# Side-chain swaps in an antibody Fv against a Sel1 repeat protein

A helical glutamate sits amid alanines and leucines at the site studied here, on a Sel1 repeat family protein from Plectus sambesii. All structures and changes in binding described below come from computation, not measurement.

The target sequence, possibly one domain of the protein: MYGMGKGVPQSDEEAVKWSRKAAEQGYAEAQFIMGMMYQEGKGVPQSDEEAVKWYKKAAGQGLAEAQANLGVMYQNGQGVPRSDEEAVKWYKKAAGQGLAEAQAYLALINMEKPGDQ

The starting antibody Fv: VH: EVQLVESGGALVQPGRSLRLSCAASGFTFSNYIMHWVRQAPGKGLEWVSGILGSGDTIGYADSVKGRFTISRDNAKNSLYLQVNSLRAEDTALYYCVKDELEEDSSGIVYAYLDYWGQGTLVTVSS VL: DIVMTQFPLSLPVTPGEPASISCRSSQSLVFSSGNTYLDWYLQKPGQSPQLLIYLYSNRFSGVPDRFSGSGSGTDFTLKISRVEAEDVGVYYCMQSYKGYTFGQGTRLEIK

In silico complex, binder last:
Amino acid sequence: MYGMGKGVPQSDEEAVKWSRKAAEQGYAEAQFIMGMMYQEGKGVPQSDEEAVKWYKKAAGQGLAEAQANLGVMYQNGQGVPRSDEEAVKWYKKAAGQGLAEAQAYLALINMEKPGDQ
Amino acid sequence: EVQLVESGGALVQPGRSLRLSCAASGFTFSNYIMHWVRQAPGKGLEWVSGILGSGDTIGYADSVKGRFTISRDNAKNSLYLQVNSLRAEDTALYYCVKDELEEDSSGIVYAYLDYWGQGTLVTVSS
Amino acid sequence: DIVMTQFPLSLPVTPGEPASISCRSSQSLVFSSGNTYLDWYLQKPGQSPQLLIYLYSNRFSGVPDRFSGSGSGTDFTLKISRVEAEDVGVYYCMQSYKGYTFGQGTRLEIK
């Protein structure tokens, strides 16, 4: 729920408008929401590059959820060059804050696969 | 079939140490997060600690930080909990617990605690 | 830390009747993936806990369909549509969104 004034936004564009204002004021949760909206193209043209920029801001403030999503972006090469090494670094930060989804991603990355040693 | 067998629980005096062990079989041990969960007599469940397949610790409950150390030996399919500076409130049945790891069709990853051992009893008598 | 609160703590039930157990978290358990990190466990007398429901509404393998989970981001319900004698035990909710925290438990007894 991002609304100010009369309550809930009526559309994705209204939600983006309110979230952007808060994100520009430095609120990490709003920066995370902006990242998700760009990643999904909700209320803004889809852009992995813009999503990463916003996720980096929120993750840099220590938001575990943004750190996990930034890890996913590196793992998949979305908006940044693909890098398992960078993904693991960000997943470790989120997992160190107790975020179970980041712990699960770390477990998956290290899982034995067909053809691996 | 997944099997988790805990050992090492004993009756000890306050301030002493124990090493709890869990022998795992029936799955590729090194792939899964493992946990210790404890239950004081007549009380509820309390998560104690967890550890990734890599050996990196995922954390400790505040009540045991600095006193307990989780570890694993993947070559021996074994999970450990070193329990130091034991207190009366550490009296509990200690369960070895497996985490399951799944990825759905959308690529979203999640985990849940699917198998529990029978537990090993630590009694700290003051 | 996320606090989990269960009610009731004691639940006497007549066999064949429905039962409902509530669990409330101190903050939302919904992650951006859409996953809601709330699980339910049953500990039968003298046994280890066993998983019933994961991700708030998914029945674990082998769990009878009389068990169902539902809820929102902070308020969750485990329902048993018709209680049977083997359902006796203590039911725990657990959050695994951030850290791992169990509710106090609900003791279900046949009256």
């Amino acid at each position: 729920m991002y609304g100010m004034g009369k309550g809930v936004p009526q559309s994705d564009e209204e939600a983006v408008k309110w979230s952007r204002k808060a994100a520009e004021q430095g609120y990490a949760e709003a920066q995370f929401i902006m990242g998700m909206m760009y990643q999904e193209g909700k209320g803004v043209p889809q852009s992995d590059e813009e999503a990463v920029k916003w996720y980096k801001k929120a993750a840099g403030q220590g938001l575990a959820e943004a750190q996990a999503n930034l890890g996913v972006m590196y793992q998949n090469g979305q908006g940044v060059p693909r890098s398992d090494e960078e993904a693991v670094k960000w997943y470790k930060k989120a997992a160190g804050q107790g975020l179970a989804e980041a712990q699960a991603y770390l477990a998956l990355i290290n899982m034995e696969k067909p053809g691996d040693q | 079939e997944v099997q988790l067998v805990e050992s090492g629980g004993a009756l000890v005096q306050p301030g002493r140490s124990l090493r709890l062990s869990c022998a795992a079989s029936g799955f590729t041990f090194s792939n899964y997060i493992m946990h210790w969960v404890r239950q004081a007599p007549g009380k509820g469940l309390e998560w104690v600690s967890g550890i990734l397949g890599s050996g990196d610790t995922i954390g400790y409950a505040d009540s045991v930080k600095g006193r307990f150390t989780i570890s694993r030996d993947n070559a021996k399919n074994s999970l450990y909990l070193q329990v130091n500076s034991l207190r009366a409130e550490d009296t509990a049945l200690y369960y070895c617990v497996k985490d399951e790891l799944e990825e759905d069709s959308s690529g979203i990853v999640y985990a849940y605690l699917d198998y529990w051992g029978q537990g090993t009893l630590v009694t700290v008598s003051s | 830390d996320i606090v989990m609160t269960q009610f009731p703590l004691s639940l006497p039930v007549t066999p064949g009747e429905p039962a409902s157990i509530s669990c409330r978290s101190s903050q939302s358990l919904v992650f951006s993936s859409g996953n809601t990190y709330l699980d339910w466990y049953l500990q039968k007398p003298g046994q280890s806990p066993q998983l019933l429901i994961y991700l708030y509404s998914n029945r674990f393998s082998g769990v009878p369909d009389r068990f169902s989970g539902s809820g929102s981001g902070t308020d969750f319900t485990l329902k048993i549509s018709r209680v049977e004698a083997e359902d006796v035990g203590v039911y725990y909710c657990m959050q695994s969104y951030k850290g791992y925290t169990f509710g106090q438990g609900t003791r279900l007894e046949i009256k």

Numbering is sequential along each chain. Binder residues are marked HC (heavy chain) or LC (light chain), and unmarked residues belong to the target. At the start, the LC loops surround that glutamate, Glu101, and reach Glu65 and the Gly98–Leu99 loop, while the HC loops cover the helix from Gln103 to Glu112. Each round modifies the best design so far and is compared with it.

## 1. HC Y32F + LC F31Y

HC Tyr32 rests against Met111, and LC Phe31 against Glu65, Leu99 and Glu101. With both swaps, the modelled interaction gets much weaker. HC Phe32 has no steady contact, while LC Tyr31 keeps the same neighbors. Losing the Met111 contact or crowding a hydroxyl between glutamates could be responsible, but the effects cannot be separated.

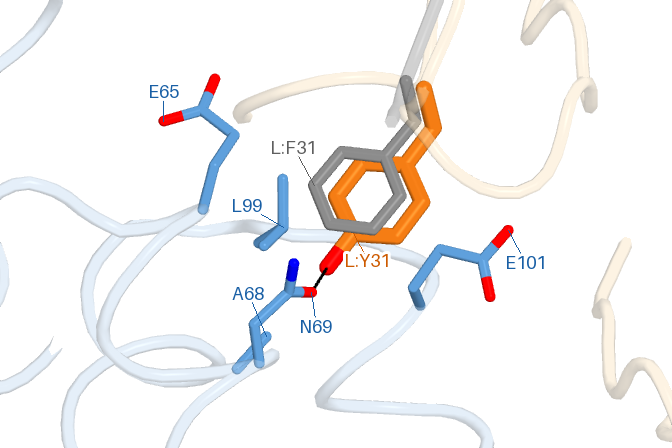
LC F31Y near Glu65, Leu99 and Glu101, with the old side chain gray, the new one orange and target residues blue. In every panel, a dashed line is a polar contact in that particular model; some don't hold up in repeat predictions, and the text doesn't count them.

## 2. HC S54A + LC S33E

HC Ser54 has no steady partner, whereas LC Ser33 hydrogen-bonds to Glu101. The pair comes out far behind in the prediction, and no reliable bound arrangement emerges. Repulsion between the new carboxylate and Glu101 is a plausible cause, though neither swap is tested alone.

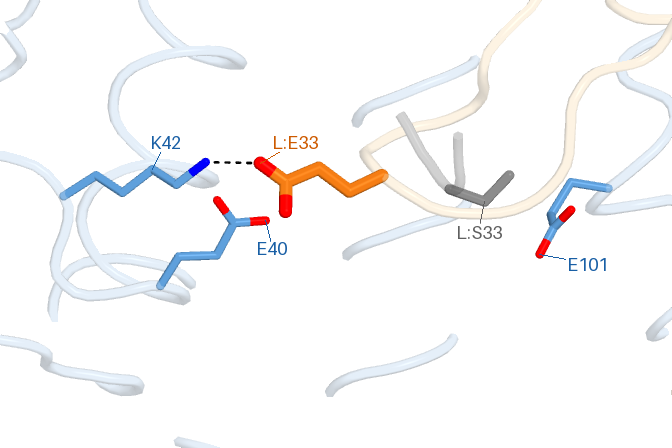
LC S33E with Glu40, Lys42 and Glu101.

## 3. LC Y37H

LC Tyr37 lies against Glu101 and hydrogen-bonds to it. Histidine leaves the modelled interaction about the same, so the starting design stays. The smaller ring makes both contacts too, and apparently adds nothing.

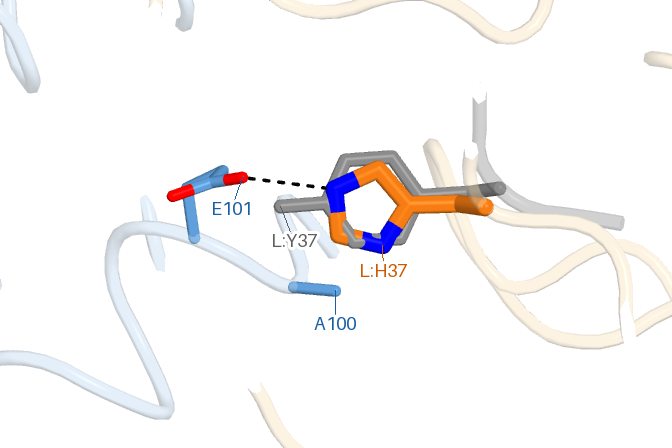
LC Y37H beside Ala100 and Glu101.

## 4. HC S54G

This swap removes the side chain of HC Ser54, a CDR-H2 residue with no lasting target contact. The calculation disfavors it. Glycine finds no partner either, and LC Lys98 loses touch with Gly98. Local contacts do not explain the result, although glycine may loosen the loop.

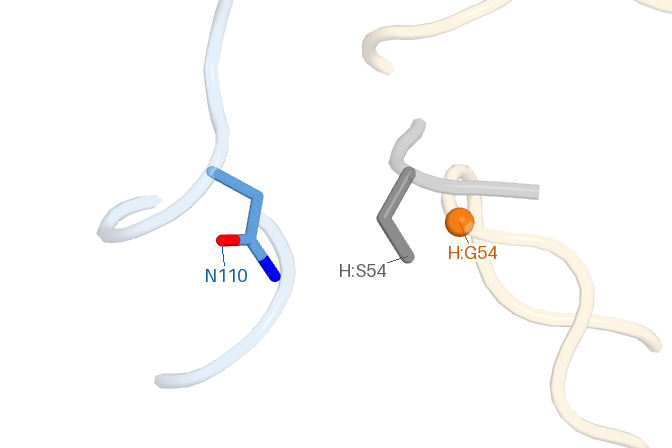
HC S54G near Asn110.

## 5. HC N31I

In CDR-H1, HC Asn31 touches Met111 and Glu112 and hydrogen-bonds to the Glu112 backbone. Isoleucine comes out behind in the prediction. It keeps only Met111. The HC Ser30 backbone gains a hydrogen bond to Asn110, but packing is lost between HC Tyr32 and Met111, HC Val109 and Tyr105, and LC Tyr37 and Glu101. The branched side chain may disturb how the whole Fv sits.

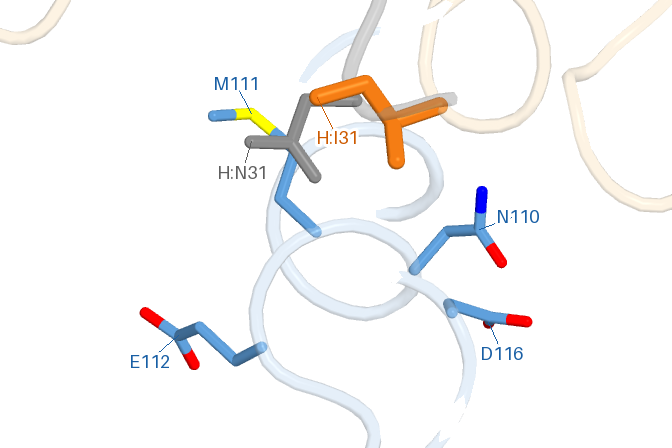
HC N31I with Asn110, Met111 and Glu112.

## 6. HC S54N

HC Ser54, still without a steady partner, becomes asparagine. The modelled interaction gets stronger, and the swap is carried forward. HC Asn54 now meets Asn110, although HC Tyr32 leaves Met111. The longer polar side chain probably spans a gap that serine and glycine cannot.

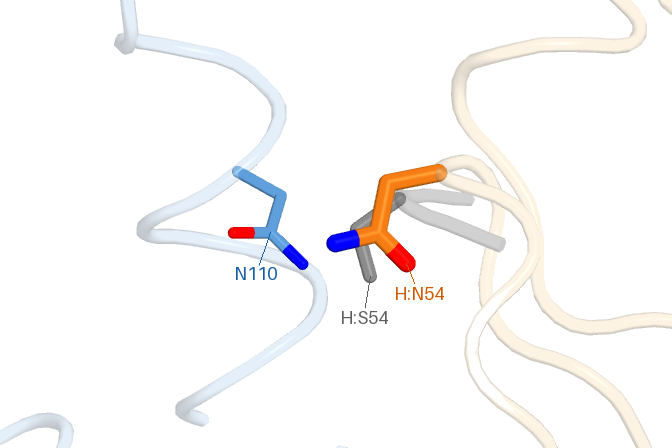
HC S54N near Asn110.

## 7. HC V109N + LC S33N

HC Val109, in CDR-H3, covers Ala104 and Tyr105, and LC Ser33 bonds to Glu101. The calculation strongly disfavors the two asparagines and cannot place the Fv with confidence. An amide may suit the nonpolar patch poorly, fit badly beside Glu101, or both.

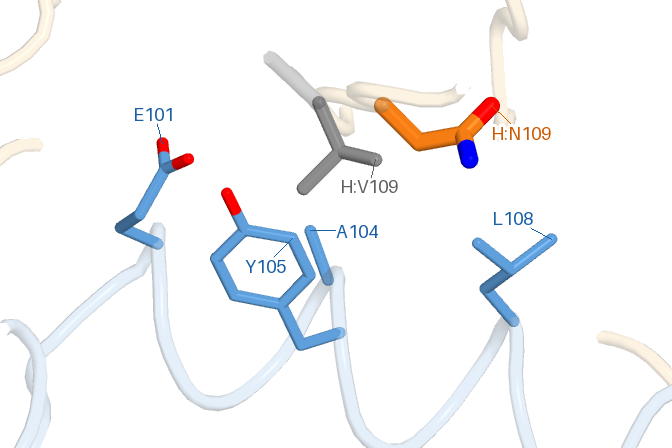
HC V109N with Ala104, Tyr105 and Leu108.

## 8. LC S33N

Here only LC Ser33, with its hydrogen bond to Glu101, is replaced. The modelled interaction gets much weaker. LC Asn33 merely grazes Glu101, LC Asn35 and LC Tyr37 lose their hydrogen bonds to it, and the tyrosine's packing there goes too. This swap alone is thus enough for a large predicted loss. The short serine hydroxyl seems to let CDR-L1 close around the carboxylate.

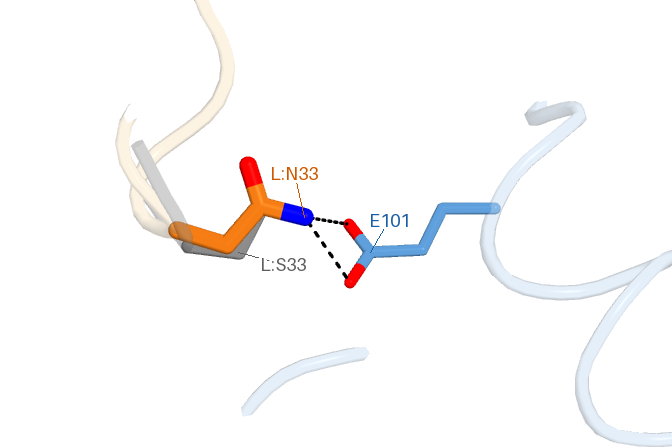
LC S33N beside Glu101.

## 9. HC D56K

HC Asp56, in CDR-H2, only brushes Lys92. Reversing its charge puts the design far behind in the prediction, with no dependable model of the complex. Charges act beyond direct contact, so the swap may turn attraction to Lys92 into repulsion.

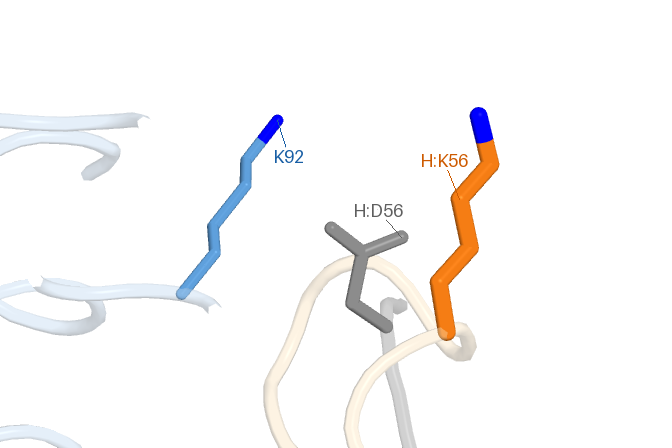
HC D56K near Lys92.

## 10. HC I58F

HC Ile58 leans on Gln103. Phenylalanine is disfavored by the calculation. It touches the same residue, so the contacts offer no explanation, though the bulkier ring may fit less comfortably.

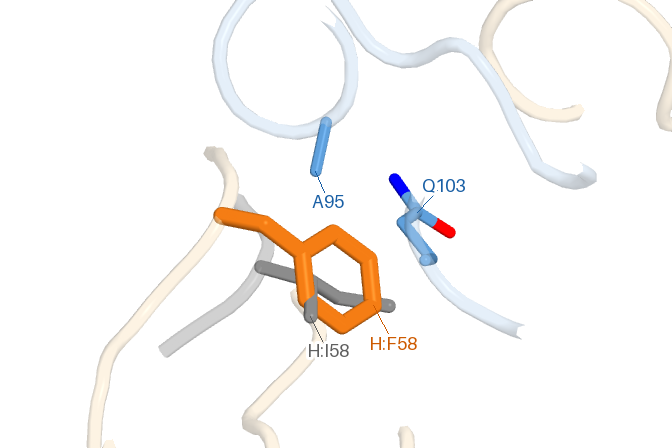
HC I58F with Ala95 and Gln103.

## 11. HC V109P

HC Val109, lying over Ala104 and Tyr105, becomes proline. The variant comes out ahead in the prediction and is now the best design so far. Proline keeps both contacts and adds Leu108, while HC Glu103 regains Leu108 and HC Asn31 regains its packing against Glu112. The nonpolar ring likely steadies CDR-H3 in a shape that matches the helix.

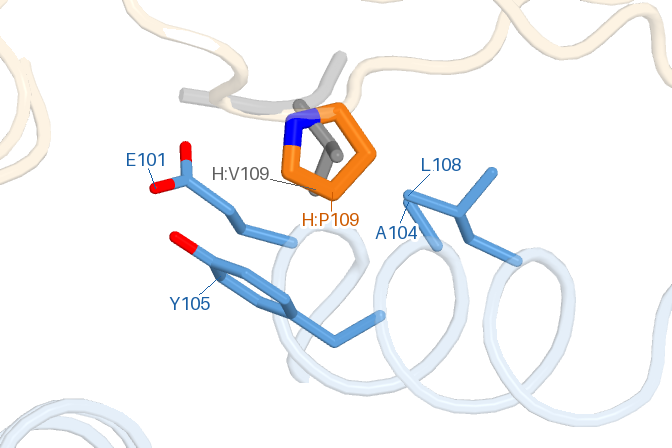
HC V109P with Ala104, Tyr105 and Leu108.

## 12. HC E103K + HC S106R

Both positions lie in CDR-H3, where HC Glu103 touches Leu108 and HC Ser106 has no stable contact. The calculation favors the pair, and both swaps are kept. HC Lys103 still touches Leu108, and HC Arg106 gains no steady partner. The HC Ser30 backbone bonds to Asn110, while HC Asn31 lets go of Glu112. No new salt bridge appears. Added positive charge may complement acidic residues such as Glu112 from a distance, but neither swap can be credited alone.

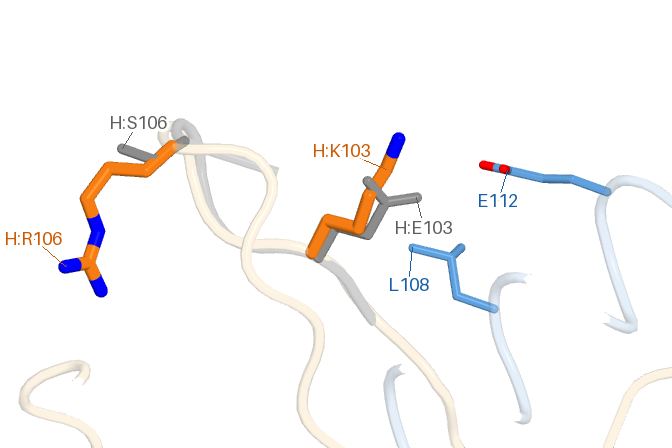
HC E103K + HC S106R with Leu108 and Glu112.

## 13. HC P109V

HC Pro109, now against Ala104, Tyr105 and Leu108, returns to valine. The modelled interaction gets much weaker, so proline stays. Valine reaches the same residues, but the bond from HC Ser30 to Asn110 disappears. This suggests that proline's advantage lies more in loop shape than in which residues it touches.

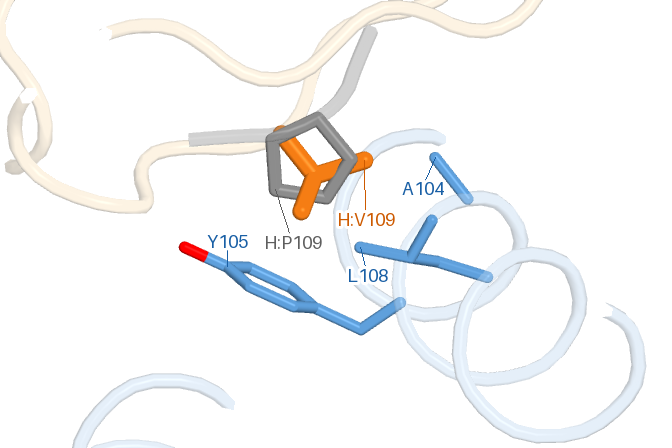
HC P109V with Ala104, Tyr105 and Leu108.

## 14. LC Y37N

In the best design so far, LC Tyr37 rests on Ala100 and bonds to Glu101. Asparagine comes out about level in the prediction and is not adopted. It only skims Ala100 and makes no bond to Glu101, while LC Phe31 trades Glu65 for Ala100. Together with round 3, this suggests that neither the ring nor its hydrogen bond is essential.

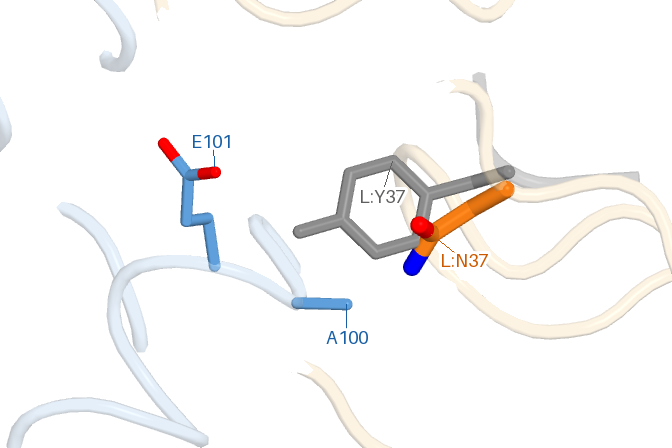
LC Y37N beside Ala100 and Glu101.

## 15. LC F31G + LC S96D

LC Phe31 spans Glu65, Leu99 and Glu101, and LC Ser96, in CDR-L3, hardly reaches Ala100. The pair falls behind in the prediction. LC Gly31 retains only a marginal contact with Glu101, as does LC Asp96 with Ala100. LC Ser32 and the LC Ser33 backbone gain hydrogen bonds to Glu101, and LC Lys98 leaves Gln97 and Gly98 for a salt bridge with Glu65. These polar gains may not repay the lost aromatic packing, though the added acid could also contribute.

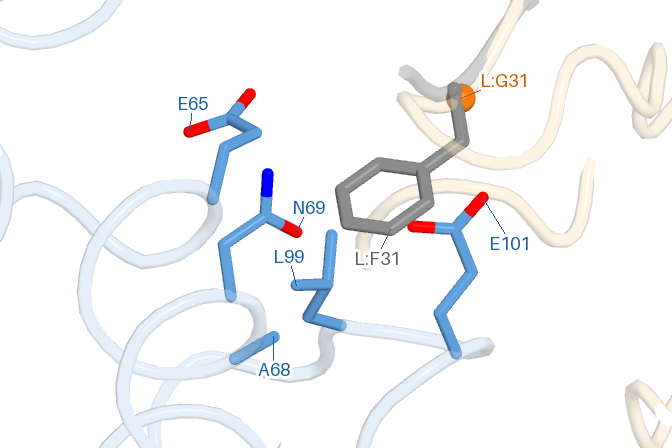
LC F31G with Glu65, Leu99 and Glu101.

## 16. HC P109M + LC F31N

These swaps replace the proline on Ala104, Tyr105 and Leu108 and the phenylalanine on Glu65, Leu99 and Glu101. The combination is strongly disfavored by the calculation, which yields no trustworthy binding position. Methionine may relax CDR-H3 while asparagine removes a broad nonpolar surface, but their shares are unknown.

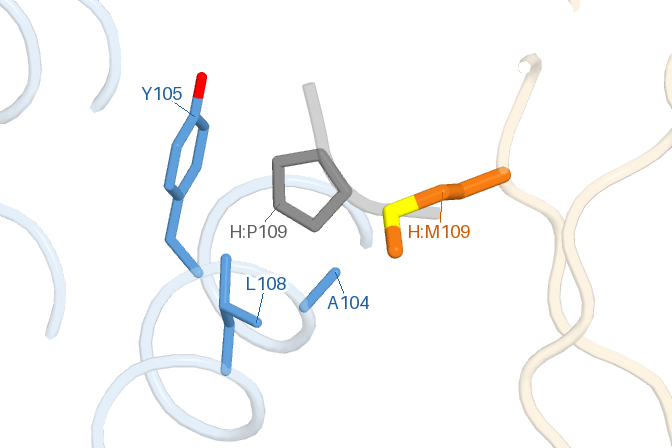
HC P109M laid onto the earlier design's pose, with Ala104, Tyr105 and Leu108.

## 17. LC S96V + LC Y100F

LC Ser96 lies at the edge of Ala100, and LC Tyr100 hydrogen-bonds to Gln103. The modelled interaction is essentially unchanged, and the swaps are not kept. LC Val96 remains marginal, and LC Phe100, lacking the hydroxyl, only grazes Gln103. That hydrogen bond appears dispensable, unless the valine offsets its loss.

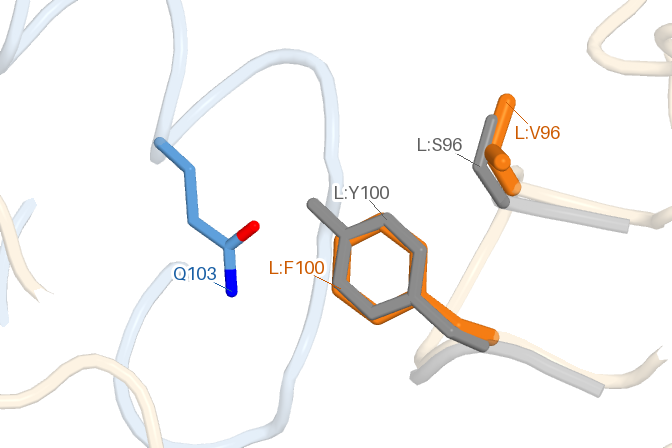
LC S96V + LC Y100F with Gln103.

## The resulting design

The best design overall comes from round 12 and carries HC S54N + HC E103K + HC S106R + HC V109P, with the LC unchanged. It comes out far ahead of the start in the prediction, and its interface is modelled with confidence.

Its sequence: VH: EVQLVESGGALVQPGRSLRLSCAASGFTFSNYIMHWVRQAPGKGLEWVSGILGNGDTIGYADSVKGRFTISRDNAKNSLYLQVNSLRAEDTALYYCVKDELEKDSRGIPYAYLDYWGQGTLVTVSS VL: DIVMTQFPLSLPVTPGEPASISCRSSQSLVFSSGNTYLDWYLQKPGQSPQLLIYLYSNRFSGVPDRFSGSGSGTDFTLKISRVEAEDVGVYYCMQSYKGYTFGQGTRLEIK

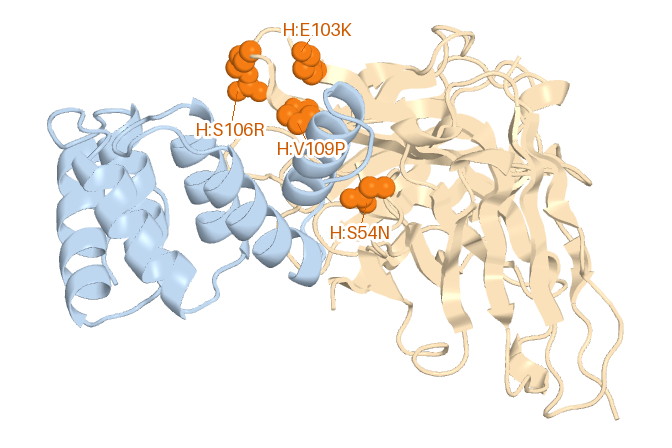
The final complex, with the target pale blue, the binder pale orange and the side chains that differ from the start as orange spheres.

## What this target wants from a binder

Around Glu101, the predictions favor a small hydrogen-bond donor, LC Ser33, and a plain aromatic ring, LC Phe31, although the ring is only ever changed alongside another position. LC Tyr97 and LC Gly99 pair their backbones with Ala100 and Gly98, contacts that no swap tests directly.

Along the helix from Gln103 to Met111, the predictions favor nonpolar packing, with proline at HC 109 and isoleucine over phenylalanine at HC 58. The untested HC Ile33 and HC Leu101 cover much of the rest. Asparagine is preferred at HC 31 and HC 54, though the latter's contact with Asn110 does not persist in the final model. Lysine at HC 103 and arginine at HC 106 are favored as a pair.

LC 37 tolerates smaller polar residues, and LC 96 and LC 100 together tolerate losing their hydroxyls. The predictions argue against a larger or acidic residue at LC 33, lysine at HC 56 near Lys92, glycine at HC 54, isoleucine at HC 31, and giving up the proline in CDR-H3.